Scientist: The target is a bacterial antibiotic biosynthesis monooxygenase: MIARIWRGRVHTEQAPEYVTYIERTGIAGYRETPGNLAAQMLIRDLGDGRTEVITLSWWESRESITAFAGDDIEQARYYPEDDEDLVDREATVTHYEVTTSSGAVPALPASGQQTEPSSAM

The starting design is a 69-residue minibinder: QRSSRSYSYDELYDIARRLIPYIPSPAWRERLRKELETATERELRFMIFFIYQDNPRAFREVMEELRQQ

The predicted pose of the binder on its target:
């Protein structure tokens, strides 16, 4: 099992709208992607007018991720030529092999879509 | 240094439309094509931002194509 952690930043004023939009598009897209096990969005106010956003996703294998994200999933992502009006050119993505697991991720009470949790024993 | 420029709705739509074929998942491509039908400018920006998250190569290829016009 692989954990994929994408980390980026948005303007704090836009963060609630961004999260709502990605819930219905990107998170829904993950749920429809073979080999995706779960996904969450996490946020943290940075205190400088930006909010850090994390897309955390859980995958059966690296092949499942390449089917979703393309072949080059592990490169460092600083691209100074990219237009920061459109993208976070300093965003990072990292992948971790999951070696130990306990519990299920709690469901959020408000928006209601649960991903398929691991069977707890 | 060209760190930022203003994009029109039509430019954002064209960028987003050109990015969708680079998404390997057919189900996700269909979902995003439907989102385009009613997308606001802000939603187009979010879509571009999110696709870049998972496929920055596609973003750079599309932007390079547009610069050559």
């Amino acid at each position: 099992m692989i954990a994929r952690i994408w980390r980026g930043r948005v303007h704090t004023e836009q963060a609630p709208e961004y999260v709502t939009y990605i819930e219905r598009t990107g998170i829904a897209g993950y749920r429809e992607t073979p080999g995706n096990l779960a996904a969450q969005m996490l946020i943290r106010d940075l205190g400088d007018g930006r909010t850090e956003v994390i897309t955390l996703s859980w995958w059966e294998s690296r092949e499942s991720i390449t089917a979703f994200a393309g072949d080059d999933i592990e490169q460092a992502r600083y691209y100074p030529e990219d237009d920061e009006d459109l993208v976070d050119r300093e965003a990072t993505v990292t992948h971790y092999e999951v070696t130990t697991s306990s519990g299920a991720v709690p469901a959020l009470p408000a928006s209601g879509q649960q991903t398929e949790p691991s069977s707890a024993m | 240094q060209r760190s930022s420029r203003s994009y029109s709705y039509d430019e954002l739509y064209d960028i987003a439309r050109r990015l969708i074929p680079y998404i390997p998942s057919p189900a996700w491509r269909e979902r995003l094509r439907k989102e385009l039908e009613t997308a606001t400018e802000r939603e187009l920006r979010f879509m571009i931002f999110f696709i870049y998250q998972d496929n920055p190569r596609a973003f750079r290829e599309v932007m390079e194509e547009l610069r050559q016009q």

How does it sit?

Colleague: The structures and changes in binding are all predictions, not measurements. The binder's third helix lays Phe46, Phe49 and Phe50 along a surface that includes target Trp6, Tyr18, Tyr21 and Ile22. Its second helix covers target Thr25 and Gly26, while binder Tyr7 and Phe59 meet an acidic target loop around Leu86.

Scientist: What about Q1Y/A27Y/F50D?

Colleague: Binder Phe50 rests on target Ile22, Gly26 and Tyr30; the other two make little contact. Predicted binding is weaker. Asp50 hydrogen-bonds to target Tyr18 instead, probably a poor exchange for nonpolar packing.

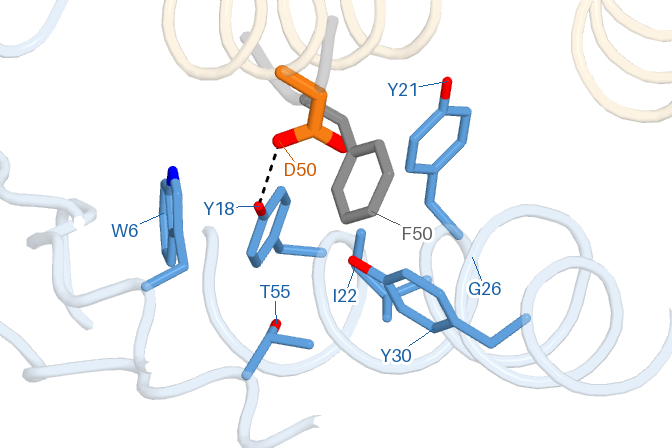
F50D near target Tyr18, Ile22 and Tyr30, with the old side chain gray, the new one orange and target residues blue. Only one of the repeated predictions is pictured each time, with dashes for its possible hydrogen bonds; only those that persist from model to model count as bonds in the text.

Scientist: And Y7R/S25I/I48L?

Colleague: Binder Tyr7 hydrogen-bonds to target Asp83 and touches Leu86, while binder Ser25 and Ile48 only graze the surface. The mutant underperforms in silico. Ile25 and Leu48 add packing, but Arg7 loses target Asp83, and polar contacts disappear elsewhere, which may outweigh those gains.

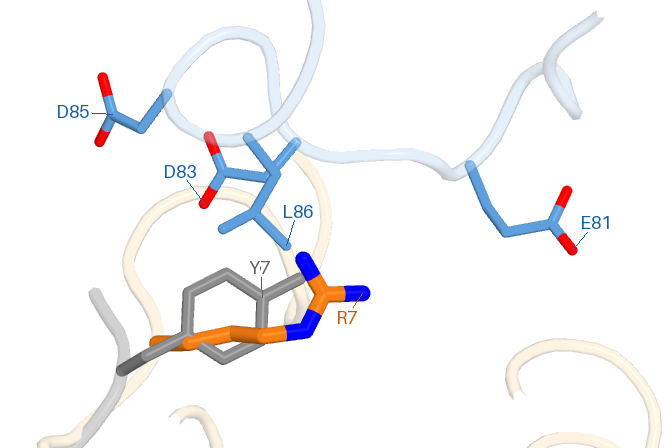
Y7R beside target Asp83 and Leu86.

Scientist: How does S4L/F49E/Y52R/D54N fare?

Colleague: Binder Phe49 lies among target Trp6, Val10, Tyr18 and Val87. Binder Tyr52 bonds to target Asp82, and binder Asp54 pairs with target Arg4. The set is predicted to be strongly deleterious. No reliable pose emerges, though placing a charge in Phe49's hydrophobic pocket is a plausible cause.

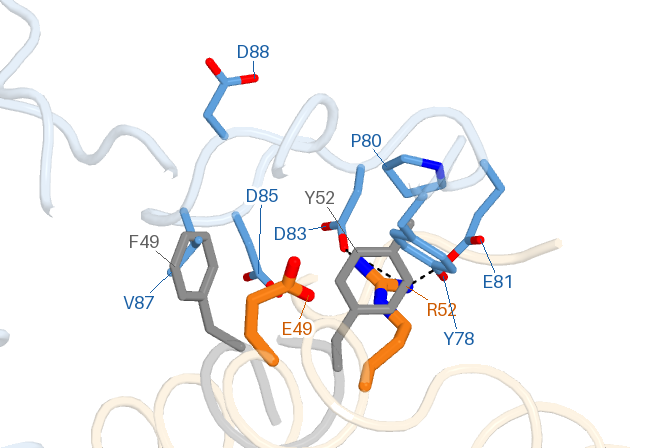
F49E and Y52R with target Tyr78, Val87 and Asp88.

Scientist: What happens with S3G/Y7F/F46G/N55D?

Colleague: Binder Phe46 spans target Gln14, Glu17, Tyr18 and Tyr21, and binder Tyr7 holds target Asp83. Predicted binding is much weaker. The binder cannot be placed with confidence, but glycine removes a broad ring and may also loosen the helix.

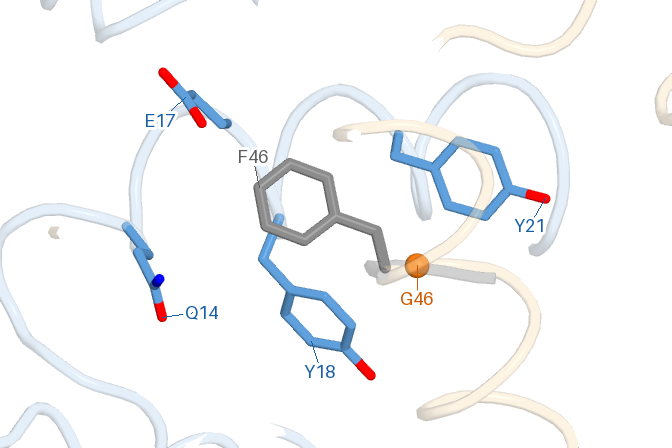
F46G with target Gln14, Glu17, Tyr18 and Tyr21.

Scientist: And Y7F/P24G/R31F/N55S?

Colleague: Besides Tyr7, this changes binder Pro24, against target Ala67 and Phe68, and binder Arg31, paired with target Glu32. It is far inferior by the score. With no trustworthy pose, a floppier loop and lost polar bonds are only guesses.

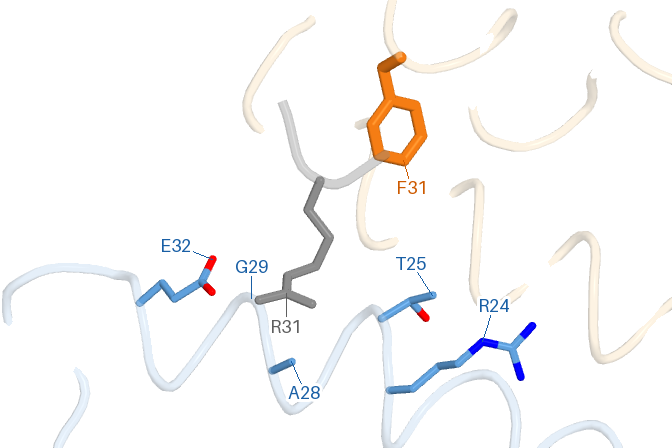
R31F, laid onto the earlier design's pose, near target Thr25, Ala28 and Glu32.

Scientist: What about W28Y/R31I/Q53G/D54N?

Colleague: Binder Trp28 covers target Gly26, Gly29, Tyr30 and Phe68, and binder Gln53 bonds to target Tyr30 and Thr55. Binder Arg31 and Asp54 form their salt bridges. The mutant is computed to be favorable and becomes the baseline. Tyr28 and Ile31 keep most of the packing, Asn54 hydrogen-bonds to target Arg4, and binder Ser25 gains a backbone bond to target Ala67. Gly53 may make room for binder Phe50, which now reaches target Trp6, but no mutation is isolated.

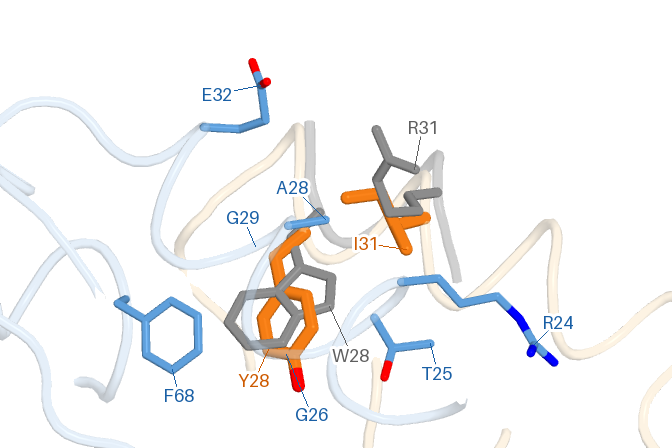
W28Y and R31I with target Thr25, Gly26, Ala28 and Phe68.

Scientist: From there, S6K/E35H/F49N/F50V?

Colleague: Binder Glu35 pairs with target Arg24, and both phenylalanines touch target Trp6. This underperforms the baseline in silico. The salt bridge goes, Asn49 bonds to the backbone of target Asp88, and Val50 packs only against target Tyr18. The smaller side chains probably leave the pocket underfilled.

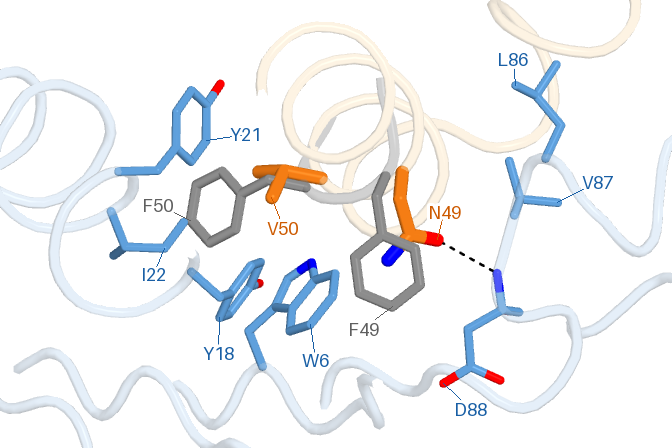
F49N and F50V with target Trp6, Tyr18 and Asp88.

Scientist: How about R5D/R42H/F50L/R60W?

Colleague: Binder Arg42 pairs with target Glu17, binder Arg60 touches target Tyr78, and Phe50 fills its pocket. Predicted binding is weaker. His42 still bonds to target Glu17, but Leu50 loses target Trp6, Tyr30 and Thr55, suggesting that hydrophobicity alone is not enough there.

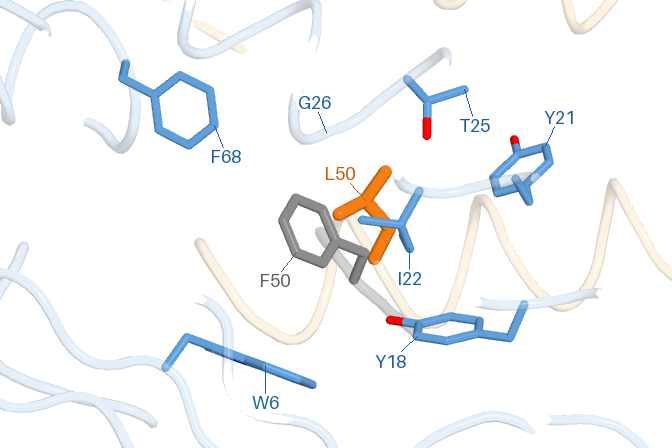
F50L with target Trp6, Ile22 and Gly26.

Scientist: And S3P/Y52R/N54E?

Colleague: Binder Ser3 is peripheral, Tyr52 now bonds to the backbone of target Tyr78, and Asn54 to target Arg4. The set is predicted to be beneficial and is carried forward. Arg52 forms a salt bridge with target Asp82. Glu54 forms another with target Arg4 and hydrogen-bonds to target Tyr30. Complementary charges probably help, and Y52R now seems a less likely cause of the earlier loss alongside F49E.

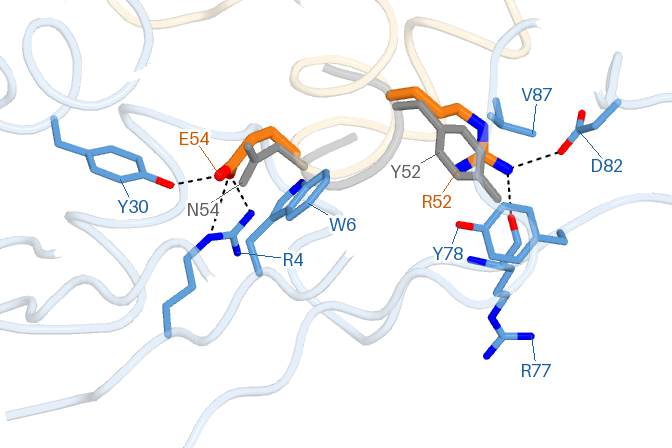
N54E and Y52R with target Arg4, Tyr30 and Asp82.

Scientist: What does R5S/P21E/S25A/N55Q do?

Colleague: Binder Arg5 brushes the acidic loop and Pro21 has no steady partner. Ser25 and Asn55 bond to the target backbone at Ala67 and Ala69, respectively. Predicted binding is stronger, making this the baseline. Ser5 gains a backbone hydrogen bond to target Asp85, Ala25 keeps its bond, and Gln55 adds packing against target Ala69. Small gains around the rim may add up.

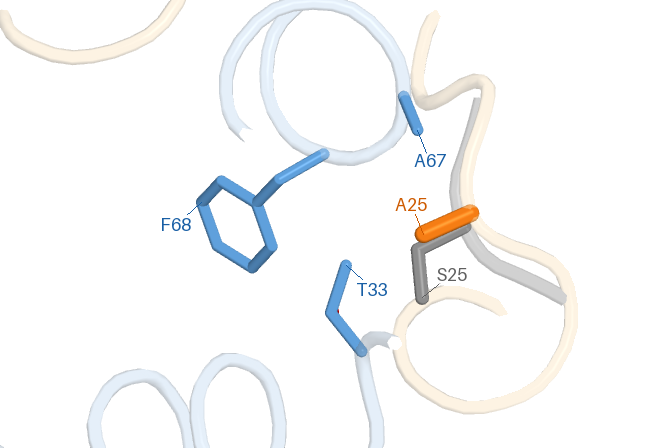
S25A with target Thr33, Ala67 and Phe68.

Scientist: What about P3H/Y28M/F49D/F59Y?

Colleague: Binder Pro3 touches target Asp83, and binder Phe59 meets target Asp82, Leu86 and Val87. Tyr28 and Phe49 sit as before. The result is computed to be highly unfavorable. Met28 preserves its contacts, but Asp49 hardly engages the pocket and Tyr59 retains only target Asp82. A carboxylate probably suits neither the nonpolar pocket nor nearby target Asp88.

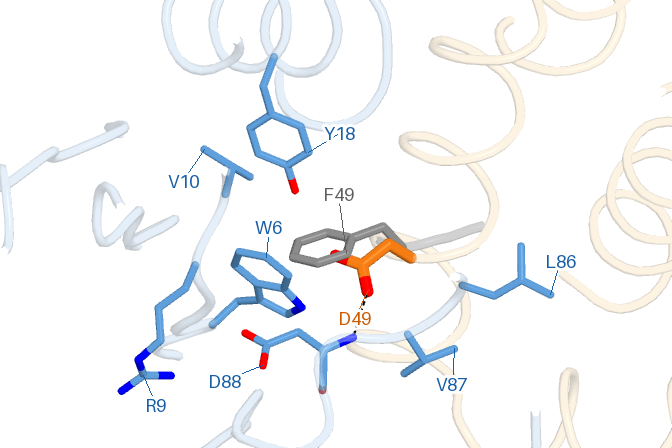
F49D with target Trp6, Val10, Val87 and Asp88.

Scientist: And R2A/E35Q/F50W/Q55M?

Colleague: Binder Arg2 is free, while Glu35, Phe50 and Gln55 engage target Arg24, Trp6 and Ala69, respectively. The mutant is inferior by the score. Trp50 keeps the packing and adds target Tyr30, but the salt bridge to target Arg24 and the bonds to target Ala67 and Ala69 vanish. Either those losses or the larger ring could be responsible.

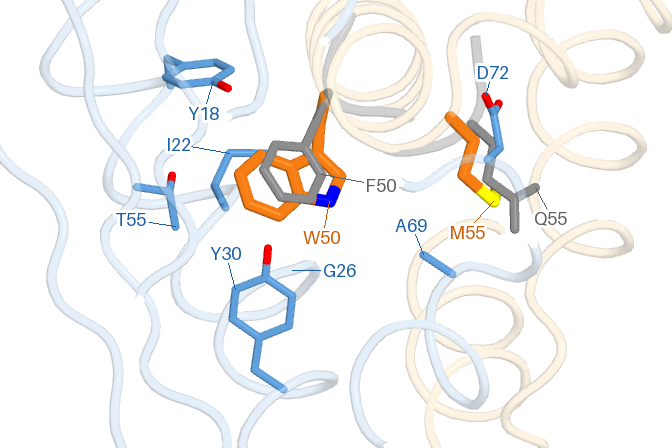
F50W and Q55M with target Ile22, Tyr30, Ala69 and Asp72.

Scientist: How does R2N/Y7F/R45E/R52K fare?

Colleague: Binder Tyr7, Arg45 and Arg52 hold target Asp83, Asp85 and Asp82, respectively. The set is predicted to be deleterious. Phe7 and Glu45 lose steady contact, and Lys52 bonds only to the backbone of target Arg89. The acidic loop loses partners and may repel the new glutamate.

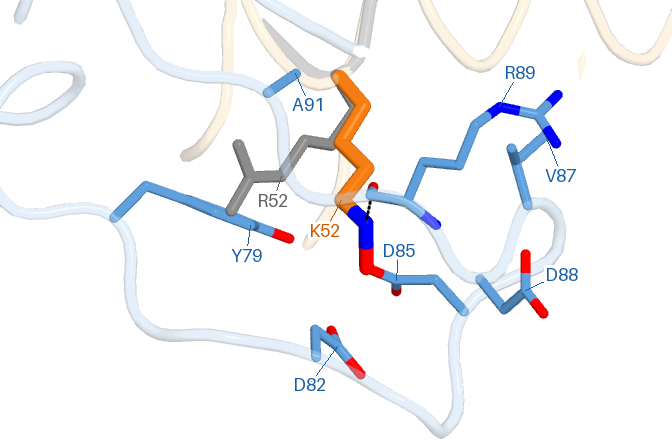
R52K with target Asp82, Arg89 and Ala91.

Scientist: What happens with S4H/Y7S/I31S/F49V?

Colleague: Binder Ser4 grazes target Asp85, binder Ile31 rests on target Ala28, and Tyr7 and Phe49 hold the loop and pocket. Predicted binding is far weaker. Val49 only skims the pocket and the other three disengage, so lost packing is the likely cause.

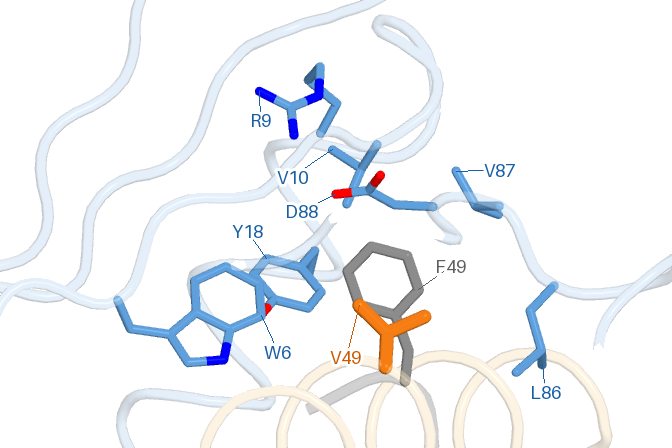
F49V with target Trp6, Val10 and Tyr18.

Scientist: And Y28N/R42Y/F59E?

Colleague: Binder Tyr28 covers the target's glycines, Arg42 pairs with target Glu17, and Phe59 lies against target Leu86 and Val87. This underperforms badly in silico. The pose shifts, Asn28 trades target Gly26 and Phe68 for a bond to target Thr33, and Tyr42 cannot form the salt bridge. Glu59 loses contact, plausibly repelled by the acidic loop.

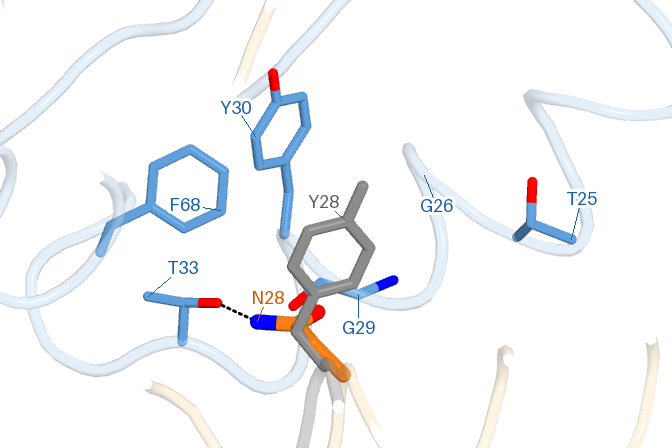
Y28N with target Gly26, Gly29, Thr33 and Phe68.

Scientist: What about S5M/R42N/E54I/A58F?

Colleague: Binder Ser5 bonds to target Asp85, Arg42 and Glu54 make their salt bridges, and Ala58 has no steady contact. The mutant is computed to be very unfavorable. Ile54 packs against target Phe68 and Ala69, while Asn42 and Phe58 scarcely reach the surface. The two missing salt bridges probably outweigh any new packing.

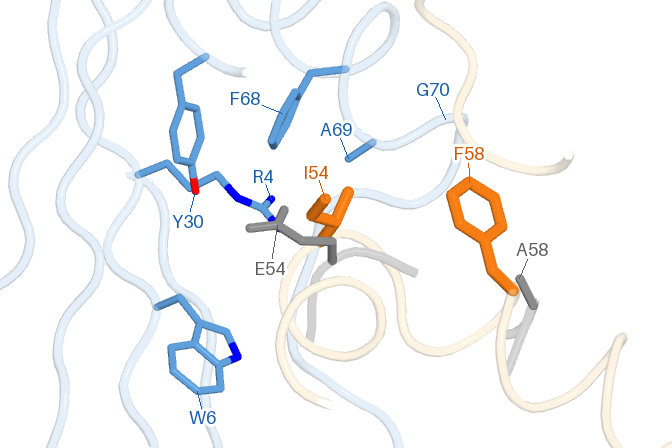
E54I and A58F with target Arg4, Tyr30, Phe68 and Ala69.

Scientist: Which design is best overall?

Colleague: The one carrying S3P/R5S/P21E/S25A/W28Y/R31I/Y52R/Q53G/D54E/N55Q. It is far superior to the start by the score, and its predicted interface is confident. Its sequence is: QRPSSSYSYDELYDIARRLIEYIPAPAYREILRKELETATERELRFMIFFIRGEQPRAFREVMEELRQQ

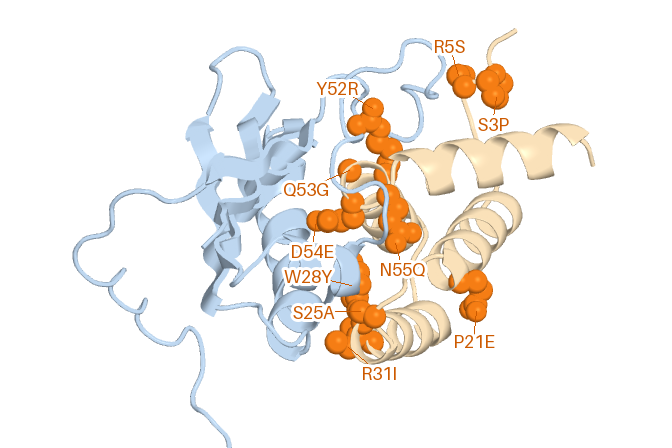
The final complex, with the target pale blue, the binder pale orange and side chains that differ from the start as orange spheres.

Scientist: So what does this target want from a binder?

Colleague: The mutations come in groups, so individual preferences are inferences. The predictions favor phenylalanines at binder positions 46, 49 and 50, covering the surface around target Trp6, Tyr18 and Tyr21. They also favor Phe59 against target Leu86 and Val87, and a flat ring such as Tyr28 over target Gly26 and Gly29.

Around that core they favor matched charges: binder Glu54 with target Arg4, binder Glu35 with target Arg24, binder Arg42 with target Glu17, and binder Arg52 with target Asp82. Binder Tyr7 and Arg45 add hydrogen bonds to the acidic loop, and position 53 can be as small as glycine. They disfavor shrinking or charging the core rings, pointing acids at the acidic loop, and giving up salt bridges for extra nonpolar bulk.